Researcher: The binder covers a largely helical, hydrophobic surface of a tail assembly chaperone from a prokaryotic dsDNA virus, with polar loops along its edge.

The target sequence, possibly just one domain, is: MANKKRGFIDLQIGGKKRTLHFSMNFWSEFTEQMNIPLQDIGLAFEKGISLKGIRALIYSALLANDQEQGNVIDYTLFSVGTWLDNLDSEKINDIVQTMLESKILGISMSENVKPGKAKPSKAK

The starting design, a three-helix minibinder, is: SPLEEAIEEFLEMYKSLKDLKDRLALGMRVLEAVFQALANGEPTKEEIAEEIKKALERFKEKIKKSQ

Folding the sequences together gives this model.
């Protein structure tokens, strides 16, 4: 609880513990994988849950975390496809919930407050 | 605040769904509303809240029709 990491989830997958991160890097990769503009993301699973869609979701979140951390990328989209056999519906539900909570709960913290006239300078 | 109310309504609806398919569909429609609002400029929290509420209402209509 003290170290709640919004948008992160750890999985035992592909032979080791791996971390998914649902950052904007994730959304960039996922939309490319699904060939759906971000503004039309509601279409991604409109016809139900697809293995191709779940594969893209997990891959994109793995890639986002590993690239942000500078980790070695030892998997491909299709590697992740083979790993799906080891994920049950409960774990997939946890992943989806983490993804949705990362953005939807975070918008209340988004910056849309205009600074006052003499807002203190941002010293570096 | 209107945004916190909209988010609470989303979470309540999300928790009430038993099927992962429905939860994912709801969540993606709410996310779509957020991303669309952000793409149209620098929306206020009230504007984002309104778009979320619209997405929730459309989904509620869809679920009611399927019952």

How do they fit together?

Modeller: The binder's second helix makes most of the contacts, reaching target Trp27, Phe45 and the stretch from Asn93 to Ile107, while the other helices assist. Every structure and every effect on binding here comes from computation, not experiment.

Researcher: Take L31I. Binder Leu31 sits in the second helix against target Trp27, Leu100, Lys103 and Ile104.

Modeller: The predicted effect is neutral, so the starting design remains the incumbent. Isoleucine meets the same four residues, suggesting that either shape fits.

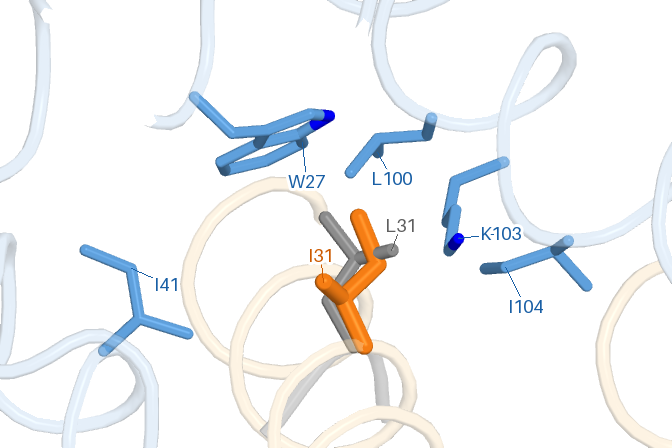
L31I beside target Trp27, Leu100, Lys103 and Ile104, with the old side chain gray, the new one orange and target residues blue. In every panel, a dashed line is a polar contact in that particular model; the description keeps to bonds found in a majority of the models.

Researcher: What about L20F? Earlier in that helix, binder Leu20 touches target Ile49, Asn93 and Val96.

Modeller: Predicted binding hardly changes, and leucine stays. The ring also reaches target Ile92, but binder Met28 loses target Met99, which may offset that gain.

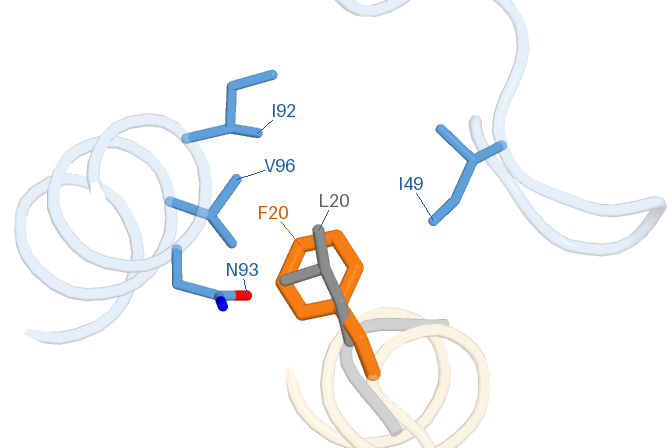
L20F with target Ile49, Ile92, Asn93 and Val96.

Researcher: And V34I? Binder Val34, also in the second helix, rests on target Ile107.

Modeller: This is computed to be favorable and becomes the incumbent. Isoleucine spans target Ile104 and Ile107, and binder Leu38 now meets Ile107 too. The extra carbon probably fills space between those hydrophobic side chains.

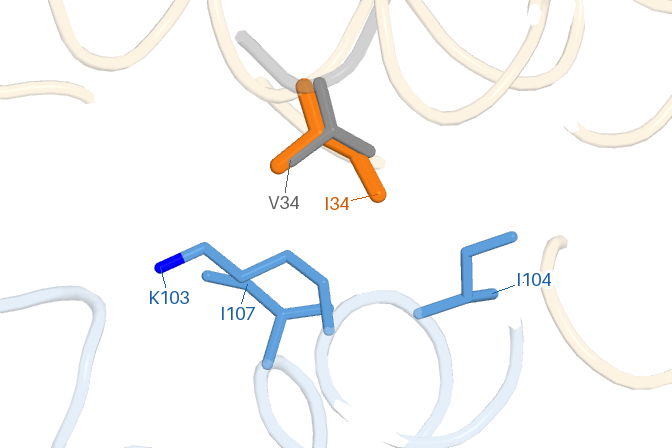
V34I with target Lys103, Ile104 and Ile107.

Researcher: Consider L11F+A25R+P43D. Leu11, in the binder's first helix, touches target Leu105. Binder Ala25 has no steady partner, and Pro43, in a binder loop, grazes target Val113.

Modeller: The predicted effect is positive, and all three mutations carry forward. Phe11 covers target Glu101 and Leu105, Arg25 forms a salt bridge with target Glu46, and Asp43 lies against target Lys114. Broader packing and complementary charges could both help, though their shares cannot be separated.

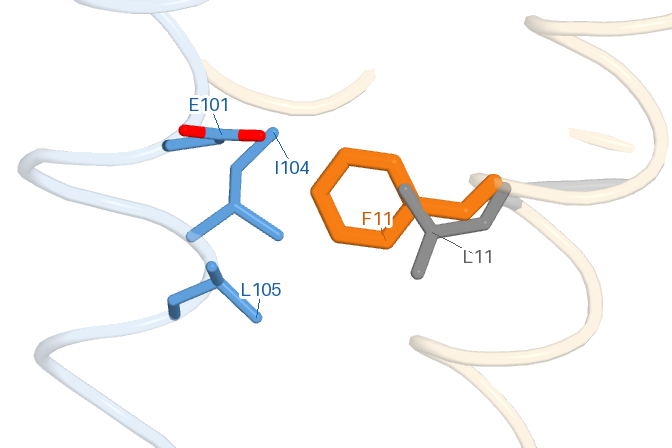
L11F with target Glu101, Ile104 and Leu105.

Researcher: How does I7L+R25Y+R29H fare? Binder Ile7, in the first helix, contacts target Ile104 and Ser108. Both binder arginines form salt bridges with target Glu46, and Arg29 also touches target Gly42.

Modeller: It is predicted to diminish binding sharply, so the incumbent stands. Leu7 keeps only Ile104, Tyr25 merely rests against Glu46, and His29 offers it a hydrogen bond. Losing both salt bridges is a plausible cause, but the change at position 7 may matter too.

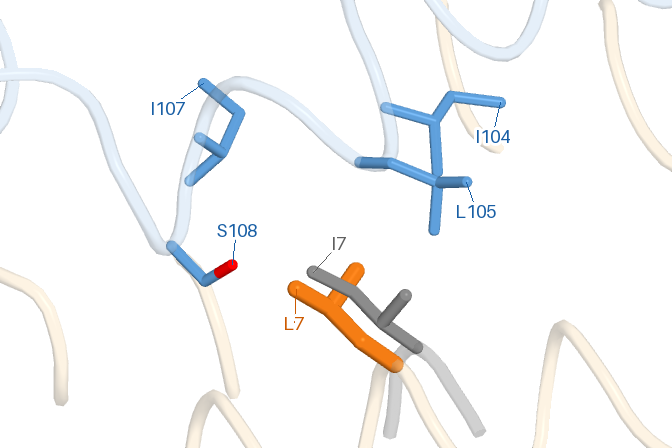
I7L with target Ile104, Leu105, Ile107 and Ser108.

Researcher: Now L3F+L24M+E32R. Binder Leu3 touches target Ser108, and binder Leu24 meets target Phe45, Ile49 and Val96. Binder Glu32 lies along the target's Gln39, Asp40 and Gly42, hydrogen bonding to the Gly42 backbone despite Asp40's like charge.

Modeller: The variant is computed to be strongly unfavorable and is dropped. Phe3 adds target Ile107, and Met24 keeps the same partners. Arg32 shifts to target Gly42 and Leu43, without the hydrogen bond or a salt bridge to Asp40. That lost bond may outweigh any relief of repulsion.

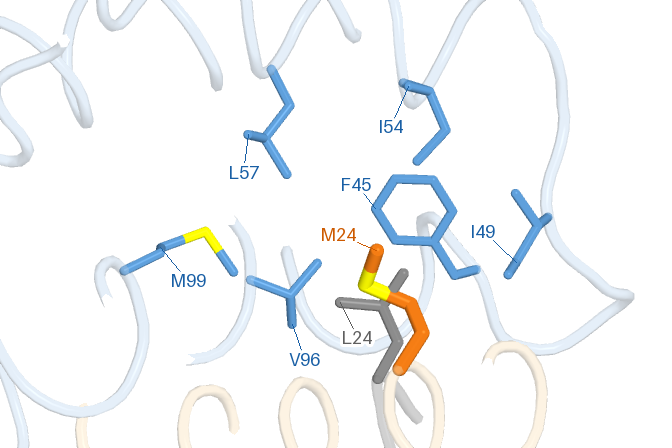
L24M with target Phe45, Ile49, Val96 and Met99.

Researcher: What of Y14F+L20D+R23Y? Binder Tyr14 rests on target Leu100. In the incumbent, Leu20 contacts target Ile49, Ile92, Asn93 and Val96, while Arg23 brushes target Asn93 and Leu100.

Modeller: The predicted effect is strongly negative, and the variant is set aside. Its placement on the target is too uncertain to describe contacts. Putting a charged aspartate into a mostly hydrophobic patch is a likely cost, but that is only chemical inference.

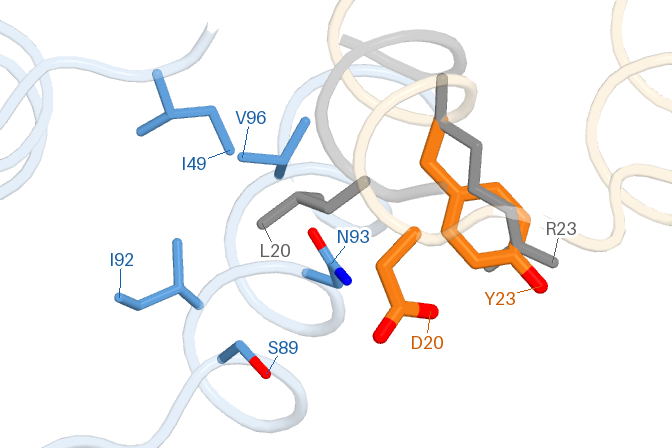
L20D and R23Y with target Ile49, Ile92, Asn93 and Val96.

Researcher: Take E32K+I34L+Q36P, all in the binder's second helix. Glu32 holds the target's Gly42 backbone, Ile34 spans target Ile104 and Ile107, and Gln36 hydrogen bonds to the backbone of target Gln39.

Modeller: Together they are predicted to diminish binding greatly, and none is kept. Leu34 retains both partners, but Lys32 only touches Gly42 and Pro36 has no steady contact. Both backbone hydrogen bonds vanish, and proline may also distort the helix.

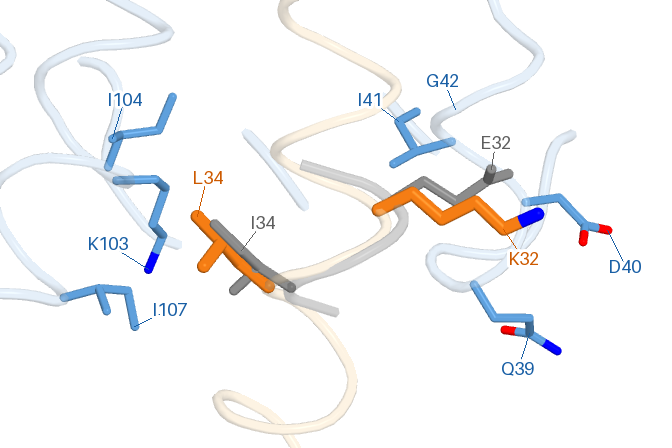
E32K and I34L with target Gln39, Asp40, Gly42, Ile104 and Ile107.

Researcher: And L56I? Leu56, in the binder's third helix, has no steady target contact.

Modeller: The computed effect is negligible, leaving the incumbent in place. Isoleucine finds no partner either, as expected for a conservative swap away from the interface.

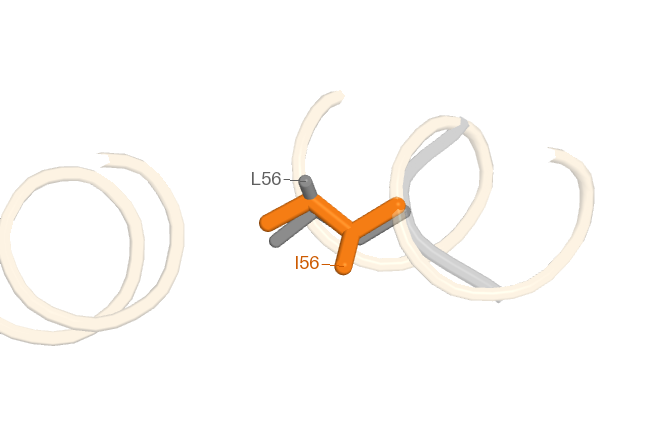
L56I, with no target residue close enough to be drawn.

Researcher: How about L3H+L20F+I48T? Binder Leu3 touches target Ser108, Leu20 occupies the patch around target Ile49, and third-helix Ile48 meets target Ile107 and Val113.

Modeller: That is computed to be unfavorable and goes no further. His3 and Phe20 keep their partners, whereas Thr48 only skims Ile107. Since L20F alone is neutral in the starting design, suspicion falls on the two polar replacements, especially the smaller threonine.

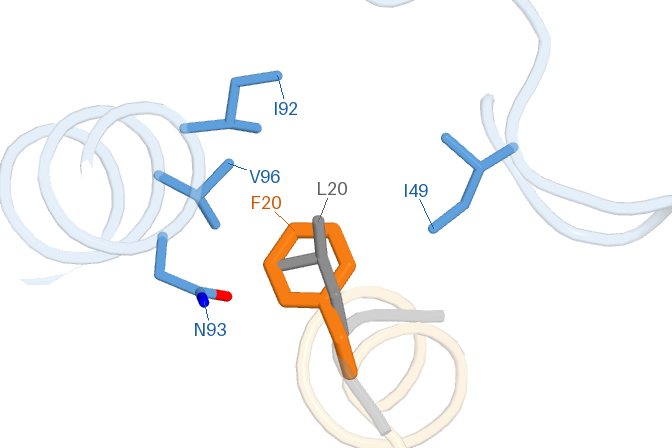
L20F with target Ile49, Ile92, Asn93 and Val96.

Researcher: Consider L3F+I7F+L24V. Binder Leu3 and Ile7 share target Ser108, Ile7 also touches target Ile104, and Leu24 sits against target Phe45, Ile49 and Val96.

Modeller: The predicted effect is very negative, so the incumbent holds. Phe3 adds target Ile107, Phe7 keeps only Ile104, and Val24 retains its partners. Elsewhere, binder Phe11, Leu20 and Val30 lose target Leu105, Val96 and Ile104, respectively. The changed side-chain sizes may unsettle how the helices sit.

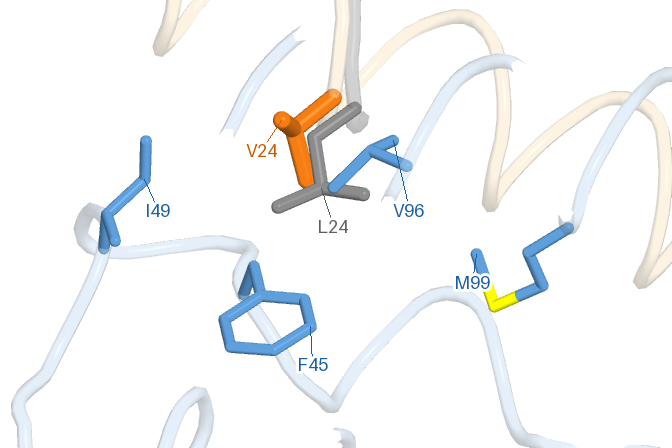
L24V with target Phe45, Ile49, Val96 and Met99.

Researcher: What about F11L+Y14L+E32Q? Binder Phe11 covers target Glu101 and Leu105, Tyr14 touches target Leu100, and Glu32 binds the target's Gly42 backbone.

Modeller: This variant is predicted to diminish binding substantially and is discarded. Leu11 scarcely reaches its partners, Leu14 keeps Leu100, and Gln32 hydrogen bonds to the backbones of target Ile41 and Gly42. Thinner packing at 11 could contribute, as could losing the charge at 32, since a neutral amide often accepts hydrogen bonds more weakly than a carboxylate.

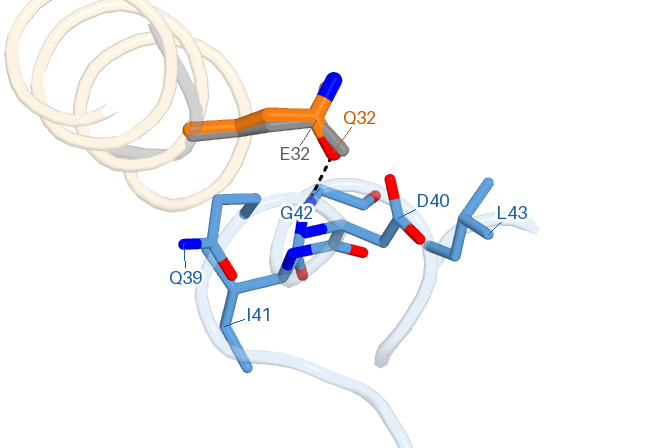
E32Q with target Gln39, Asp40, Ile41 and Gly42.

Researcher: And E32G alone, replacing the binder glutamate that lies along target Gln39, Asp40 and Gly42?

Modeller: It is computed to be highly unfavorable, so glutamate stays. Glycine makes only glancing contacts and loses the hydrogen bond. This isolates position 32 as important, probably for its grip on the target backbone, although glycine can also destabilize a helix.

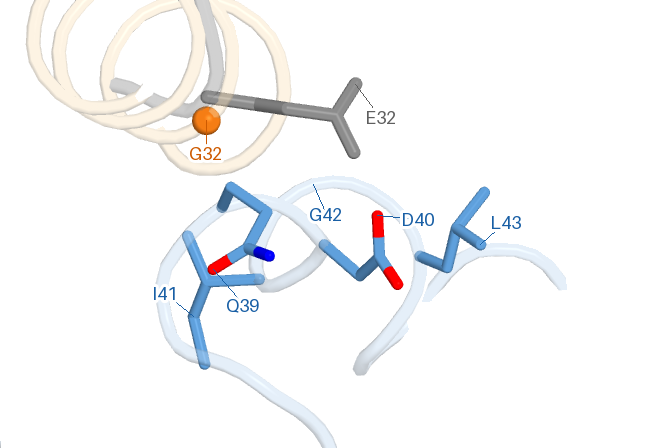
E32G with target Gln39, Asp40, Ile41 and Gly42.

Researcher: What does Y14L do by itself, where the binder's tyrosine rests on target Leu100?

Modeller: The predicted effect is essentially nil, and tyrosine is retained. Leucine still reaches Leu100, so the ring seems dispensable. That points to F11L, E32Q or the combination as the trouble in F11L+Y14L+E32Q.

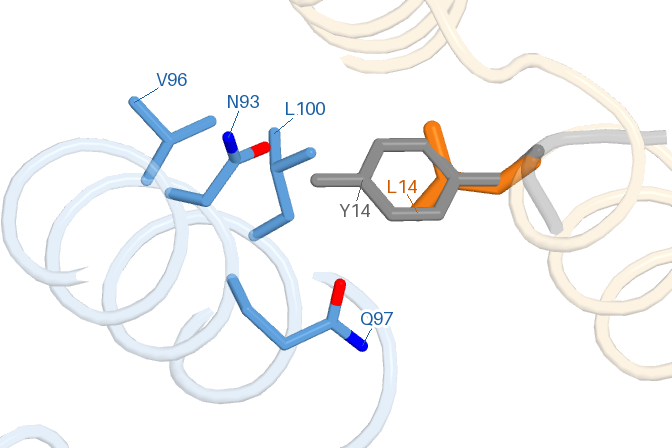
Y14L with target Asn93, Val96, Gln97 and Leu100.

Researcher: And I7F alone? Binder Ile7 lies against target Ile104 and Ser108.

Modeller: A large negative effect is predicted, and isoleucine stays. The ring adds target Ile107, yet binder Phe11, Leu20 and Val30 lose the same contacts as in L3F+I7F+L24V. Its bulk probably pushes neighboring parts of the interface out of place.

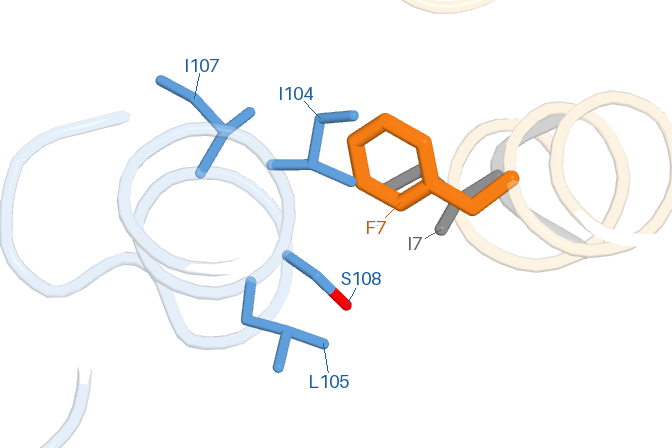
I7F with target Ile104, Leu105, Ile107 and Ser108.

Researcher: Take L31I+A39E+S66E. Binder Leu31 meets target Trp27, Leu100, Lys103 and Ile104, and Ala39 touches target Gln39. Ser66, near the binder's C-terminus, has no steady partner.

Modeller: The combination is predicted to boost binding and becomes the incumbent. Ile31 and Glu39 keep the same partners, while Glu66 approaches the like-charged target Glu46, so these contacts do not explain the gain. New hydrogen bonds elsewhere might: binder Glu32 reaches the target's Ile41 backbone, and binder Asp43 and Lys45 pair backbone to backbone with target Lys114. No single mutation can be credited.

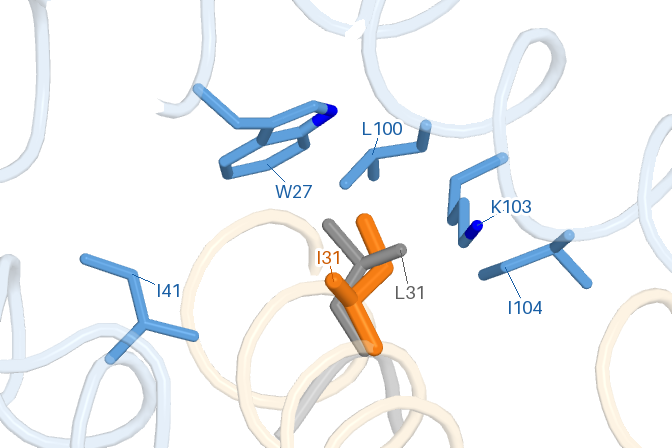
L31I with target Trp27, Leu100, Lys103 and Ile104.

Researcher: How does M28I+L38I+E39D fare? Binder Met28 contacts target Trp27, Phe30, Ile41 and Phe45, Leu38 grazes target Ile107, and Glu39 touches target Gln39.

Modeller: It is computed to be markedly unfavorable, so the incumbent remains. Ile28 trades target Phe30 for Gly42, Ile38 makes only faint contacts, and the shorter Asp39 loses Gln39. Binder Arg25 also stops packing against target Glu46. Methionine's flexible reach may suit that aromatic pocket better, though the mutations are not separated.

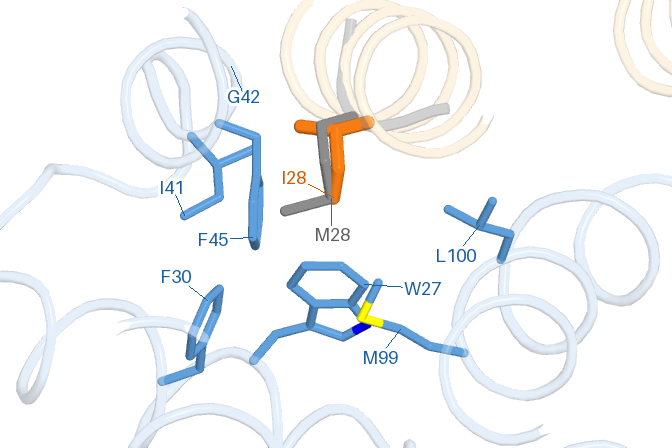
M28I with target Trp27, Phe30, Ile41, Gly42 and Phe45.

Researcher: Which design is best overall, and what does this target want?

Modeller: The best carries L11F+A25R+L31I+V34I+A39E+P43D+S66E. Its modelled interface is confident, and its predicted binding is far better than the starting design's.

Its sequence is: SPLEEAIEEFFEMYKSLKDLKDRLRLGMRVIEAIFQALENGEDTKEEIAEEIKKALERFKEKIKKEQ

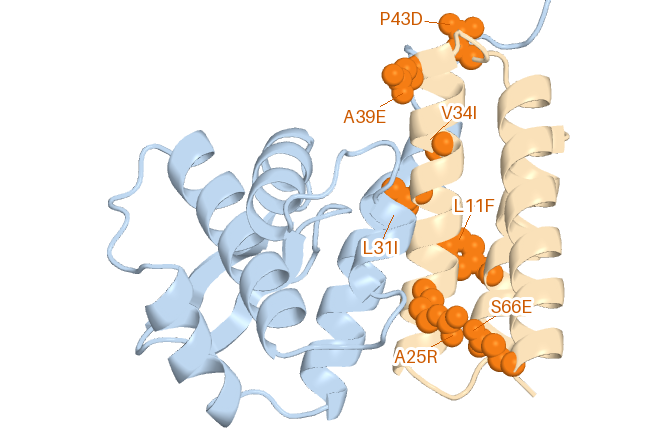
The final complex, with the target pale blue, the binder pale orange and side chains that differ from the start as orange spheres.

Modeller: The predictions favor well-fitted hydrophobic side chains across the center. Binder Ile7 and Ile34 suit the surface around target Ile104 and Ile107, while Met28, leucine or isoleucine at 31, and Phe35 surround target Trp27. Binder Leu20 and Leu24 cover target Ile49 and Val96, with phenylalanine tolerated at 20 and leucine at 14.

At the edges, they favor binder Glu32 and Gln36 against the backbone of the target's Gln39 to Gly42 stretch, and arginines at 25 and 29 facing target Glu46. Binder Phe11 over target Leu105, Asp43 by target Lys114 and Ile48 by target Val113 also belong to the favored design. Apart from Glu32, support for these edge positions comes from combined mutations.

The clearest things to avoid are phenylalanine at 7 and glycine at 32. Less certainly, the predictions disfavor other replacements for Glu32, aspartate at 20, proline at 36, threonine at 48 and removing the arginine pair.